Designing a minibinder against a bacterial glycoside hydrolase family 88 protein

The starting design is a 93-residue helical minibinder that lays its fourth helix across a largely nonpolar patch of helices and strands on its target, a bacterial glycoside hydrolase family 88 protein.

Target sequence: MLAIFKRLIEAIVLVQDQTSGVWYQVLDQGNRAGNYLEASGSCMFLYSILKAVCMGYLGKEYDSVAQTGFQGILENFIRVDEQGMVNLDKTCGGCGLGGVPYRDGSYEYYVTEKIVTNDYKGVGSFVLASIEIECRTL

Starting design: SKREELLEKLAKILEGAKKSGELTKEFIEEIIDIVSEMIKNGEISAKDALNVMMSKVAGDDEVSEELLSILEERFSQFLLQFLAKKRLGLPVN

Binder Leu79, Leu80, Leu83 and Ala84 cover target Val86, Val123, Phe126, Val127 and Ser130. Binder Gln81 and Lys85 hydrogen-bond to the target's backbone, and binder Lys86 forms a salt bridge with target Glu134.

All structures and outcomes here are model predictions, untested by experiment. Each variant makes changes to the template, the best binder so far, beginning with the starting design.

Does K47S+L79E+K85Y+L88I raise, lower or preserve binding?

Result: It lowers predicted binding sharply. In the template, binder Leu79 meets target Val127, and binder Lys85 hydrogen-bonds to target Gly84. The variant cannot be placed reliably, but a charge beside that valine is one plausible cost.

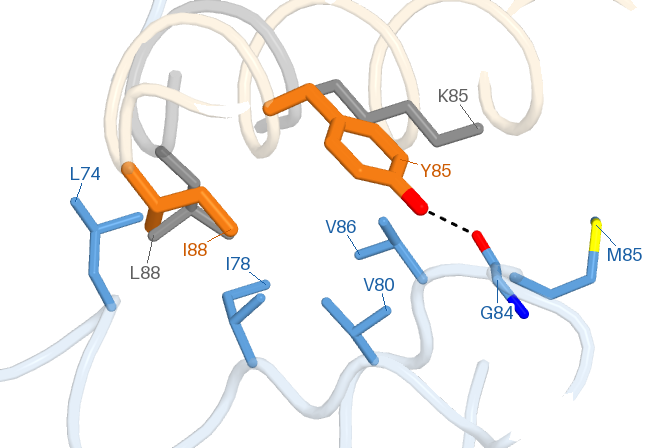
K85Y and L88I near target Ile78, Val80, Gly84 and Val86, with old side chains gray, new ones orange and target residues blue. Throughout, dashed lines are the polar contacts of just the one model drawn; the text follows the consensus of the predictions, so the two can differ.

Should L88V+L90Y be considered a gain-of-binding variant?

Result: No, it is predicted to lose binding. Binder Val88 grazes target Ile78 and Val80 as leucine did, but binder Tyr90 gives up leucine's contact with target Val80, the likelier cause.

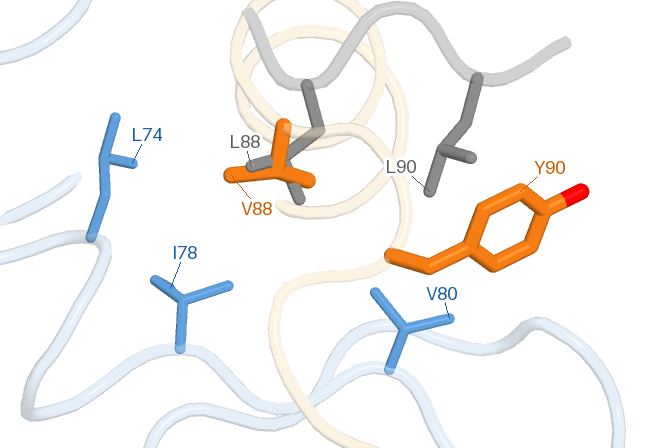
L88V and L90Y near target Leu74, Ile78 and Val80.

If we make K47W+L83F, do we lose affinity?

Result: Yes, computed affinity falls. Binder Trp47 keeps target Ile131 but loses Cys135, while binder Phe83 trades target Val127 for Ile131 and Glu134. The larger rings may fit this helix less well.

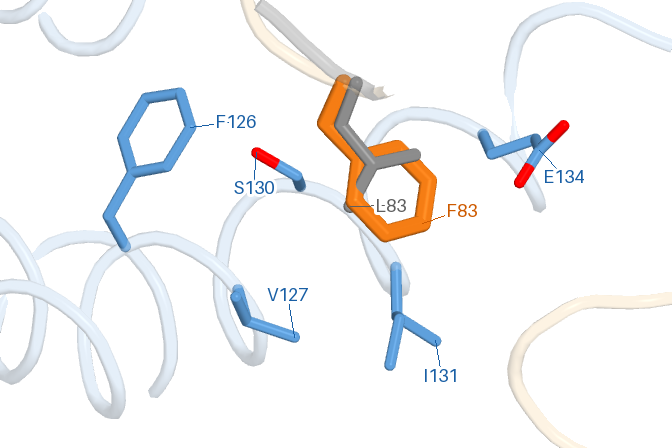
L83F near target Val127, Ser130, Ile131 and Glu134.

Would swapping the template for L80I+L83V+A84V+L90D improve our hit?

Result: No, it is a large predicted setback. The original residues cover target Val80, Val86, Val123, Phe126 and Val127, and no dependable pose remains. Side chains that branch near the backbone suit helices less well and may disturb this central face.

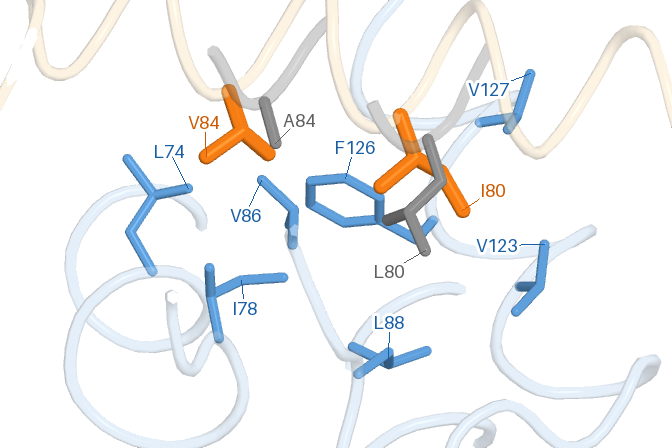
L80I and A84V near target Val86, Val123 and Phe126.

Does binding get worse or better with K47F+E73W+L83N+L88W?

Result: Much worse, the model predicts. The variant's placement is uncertain. Polar asparagine may poorly replace binder Leu83 against target Val127, though any of the new aromatic rings could also interfere.

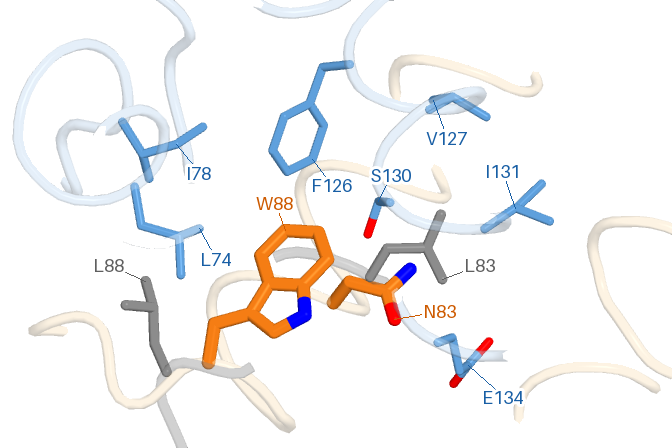
L88W and L83N, overlaid on the template's pose, near target Leu74, Ile78, Val127 and Ser130.

Does K47M+Q81D raise, lower or preserve binding?

Result: It lowers modelled binding. Binder Asp81 keeps the hydrogen bond to the backbone of target Val86 but, perhaps being shorter, misses target Met85. Binder Met47 loses target Cys135. A new contact between binder Leu80 and target Leu88 apparently fails to compensate.

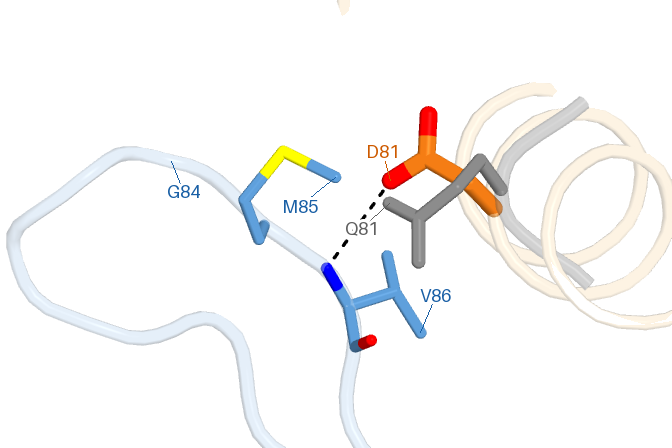
Q81D beside target Gly84, Met85 and Val86.

Should S76R+K85F count as a gain-of-binding variant?

Result: No, a heavy loss is predicted, with no clear pose. Binder Ser76 only brushes target Val123 and Val127, where arginine may be too bulky or polar. Replacing binder Lys85 may also disrupt its hydrogen bond to target Gly84.

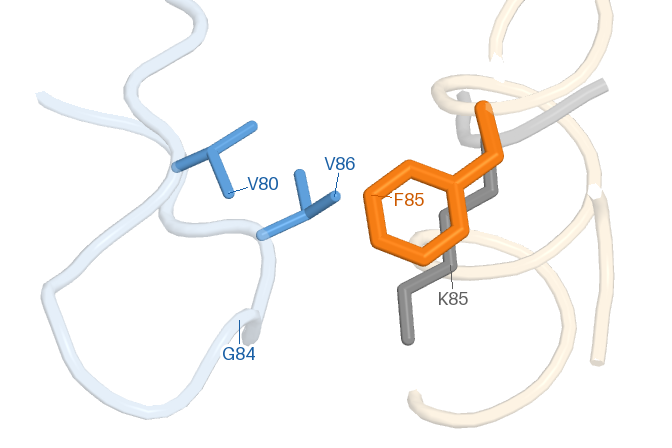
K85F near target Val80, Gly84 and Val86.

If we make E73R+L83I, do we lose affinity?

Result: Yes, expected affinity falls. Binder Arg73 meets target Tyr120 more fully, but binder Ile83 loses target Val127, and binder Lys86 loses its salt bridge. Leucine's shape seems to matter as well as its hydrophobicity.

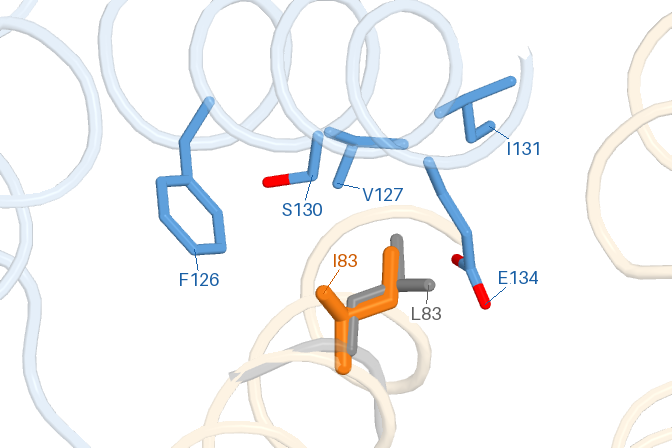
L83I near target Val127, Ser130 and Glu134.

Would swapping the template for L6K+L50H+D61S+S69N improve our hit?

Result: Yes, it is a predicted improvement, and all four changes enter the template. Binder Leu50 only skimmed target Val127 and Ile131, whereas histidine settles against Ile131. Binder Glu72 also gains contact with target Tyr120. The other changed positions make no lasting target contact but could act through the fold, so histidine cannot take sole credit.

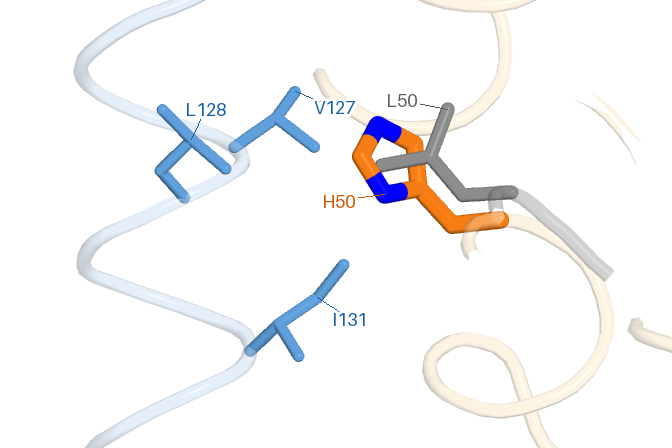
L50H near target Val127, Leu128 and Ile131.

Does binding get worse or better with E72P+K85P+R87D+L90F?

Result: Far worse, by prediction, and no trustworthy pose emerges. Prolines probably distort the binding helix, and aspartate may be too short and polar to replace binder Arg87 against target Phe70 and Leu74.

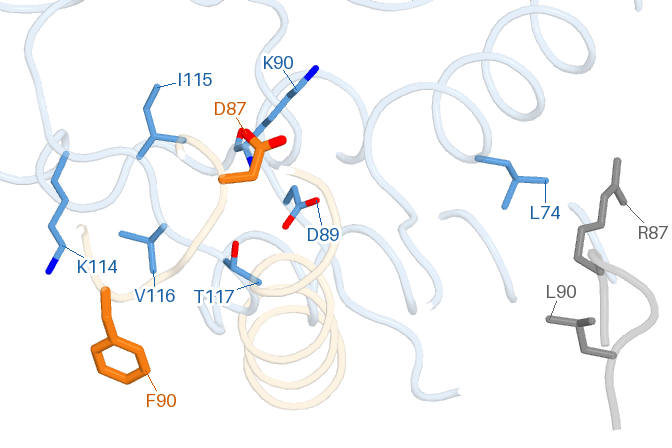
R87D and L90F, overlaid on the template's pose, with target Leu74, Asp89, Lys90 and Lys114 to Thr117.

Does Q77L+Q81V+L83F+K85Y raise, lower or preserve binding?

Result: It greatly lowers computed binding. The pose is unresolved, but replacing binder Gln81 and Lys85 puts their hydrogen bonds to target Val86 and Gly84 at risk. Added hydrophobicity seems no substitute.

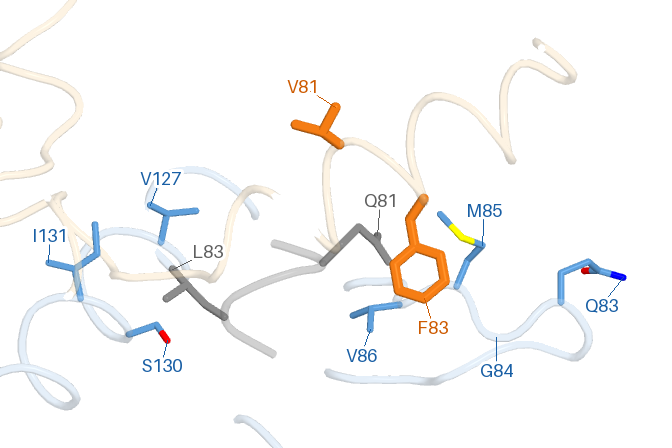
L83F and Q81V, overlaid on the template's pose, near target Met85, Val86, Val127 and Ser130.

Should E72K+Q81N+L83R+R87K be considered a gain-of-binding variant?

Result: No, it loses binding in the model. Binder Arg83 gains a hydrogen bond to the backbone of target Ser130 and a salt bridge with target Glu134, but leaves target Val127. Binder Asn81 loses target Met85, while both new lysines keep their predecessors' contacts. The polar gains apparently do not repay the lost nonpolar contact.

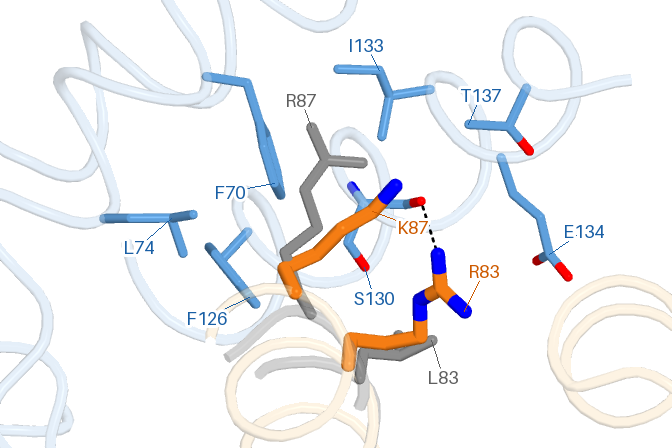
L83R and R87K near target Phe70, Leu74, Ser130 and Glu134.

If we make R87K+L90I, do we lose affinity?

Result: No, predicted affinity is about the same, and the template stays. Binder Lys87 retains target Phe70 and Leu74 and adds a salt bridge with target Glu134, while binder Ile90 has only a faint hold on target Val80. The effects may cancel, or both may be small.

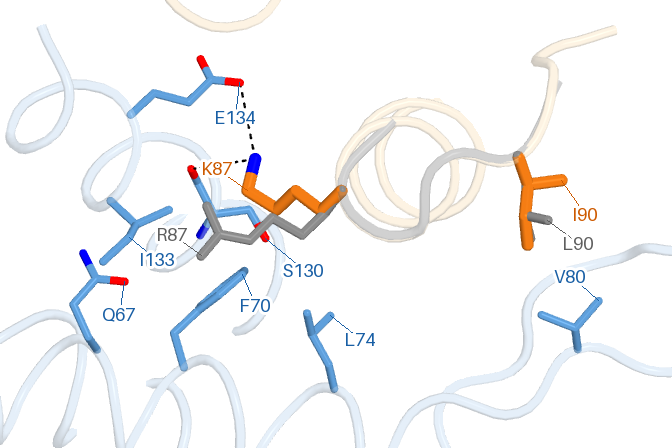
R87K and L90I near target Phe70, Leu74, Val80 and Glu134.

Would swapping the template for H50F+S76Q+Q81F+L88S improve our hit?

Result: No, a major setback is predicted. In the template, binder His50 rests on target Ile131, and binder Gln81 on target Met85 and Val86. Without a reliable new pose, the contacts cannot identify the cause.

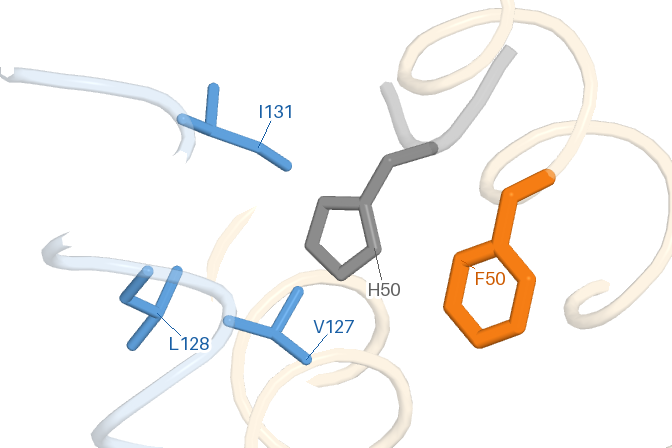
H50F, overlaid on the template's pose, near target Val127, Leu128 and Ile131.

Does binding get worse or better with E72A+Q81N+A84I+R87Y?

Result: Much worse, as modelled. Binder Ala72 loses target Tyr120 and binder Asn81 loses target Met85, though binder Tyr87 adds a hydrogen bond to target Gln71. Binder Ile84 keeps alanine's partners, yet neighbouring Leu83 leaves target Val127 and Ser130, suggesting that the extra bulk props the helix away.

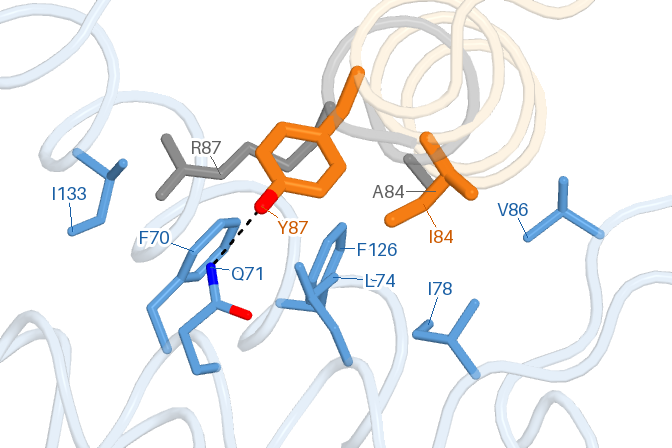
A84I and R87Y near target Phe70, Gln71, Val86 and Phe126.

Does I28L+L71F raise, lower or preserve binding?

Result: It raises predicted binding, and both changes join the template. Neither position holds a target contact before or after, though binder His50 now also rests against target Val127. Repacking within the binder is possible, but direct contacts do not explain the gain.

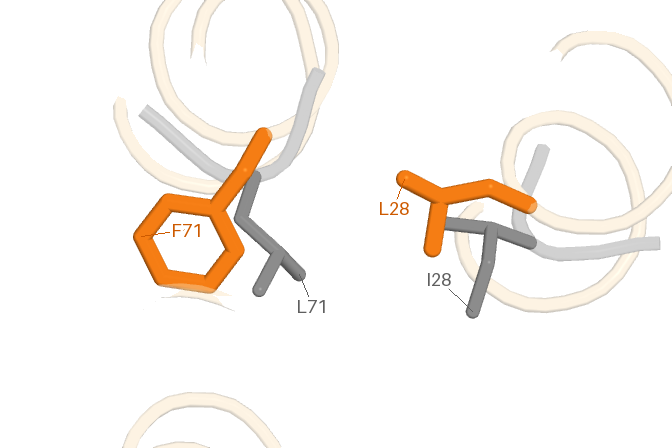
I28L and L71F, with no target residue close enough to draw.

Should K47V+E73I+A84L+K86I count as a gain-of-binding variant?

Result: No, computed binding drops steeply. Binder Val47, Ile73 and Ile86 lose target Cys135, Tyr120 and Glu134 respectively, although binder Arg87 takes over the salt bridge. Binder Leu84 reaches target Ile78, but binder Leu83 again loses its contacts and binder Lys85 its hydrogen bond, consistent with crowding at position 84.

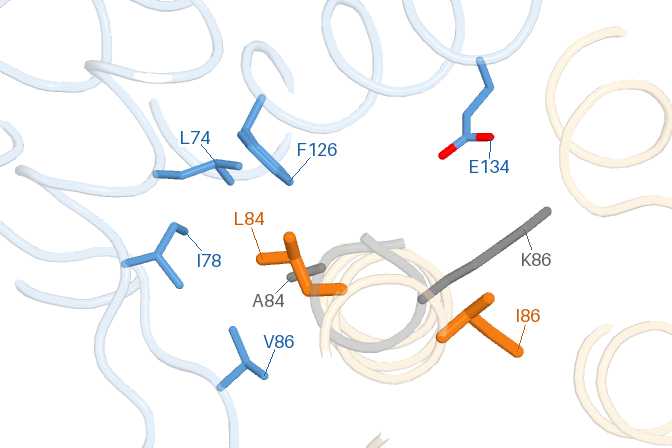
A84L and K86I near target Ile78, Val86, Phe126 and Glu134.

The best design overall carries L6K+I28L+L50H+D61S+S69N+L71F. It has a confidently modelled interface and is predicted to bind far better than the start.

Final design: SKREEKLEKLAKILEGAKKSGELTKEFLEEIIDIVSEMIKNGEISAKDAHNVMMSKVAGDSEVSEELLNIFEERFSQFLLQFLAKKRLGLPVN

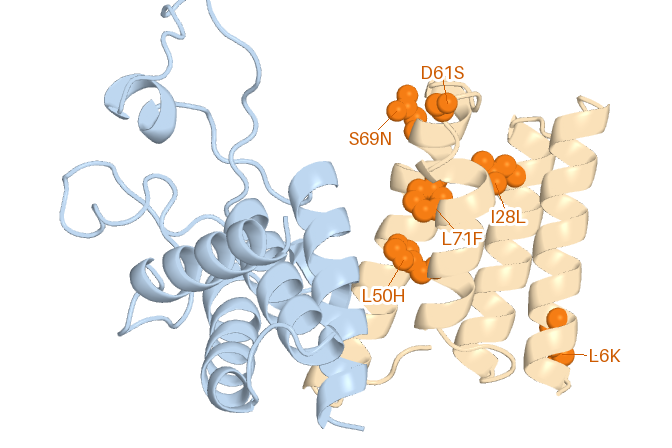
The final complex, with the target pale blue, the binder pale orange and side chains that differ from the start as orange spheres.

For this target, the predictions favor a closely fitted nonpolar face: leucines at binder positions 79, 80 and 83 and a small alanine at 84, set against target Val86, Val123, Phe126 and Val127. Beside it they favor long polar side chains, with binder Gln81 and Lys85 hydrogen-bonding to the target strand's backbone and binder Lys86 pairing with target Glu134. Arginine or lysine at binder position 87 covers target Phe70 and Leu74.

At the edges, the favored design sets binder Leu90 on target Val80, binder Lys47 and His50 around target Ile131, and binder Glu72 and Glu73 against target Tyr120. The predictions argue against enlarging binder Ala84, replacing Leu83 or Lys85, shortening Gln81, or putting proline in the binding helix, although these lessons are inferred from combined changes. Both predicted gains leave the central face intact and come from changes at its edge or away from the interface.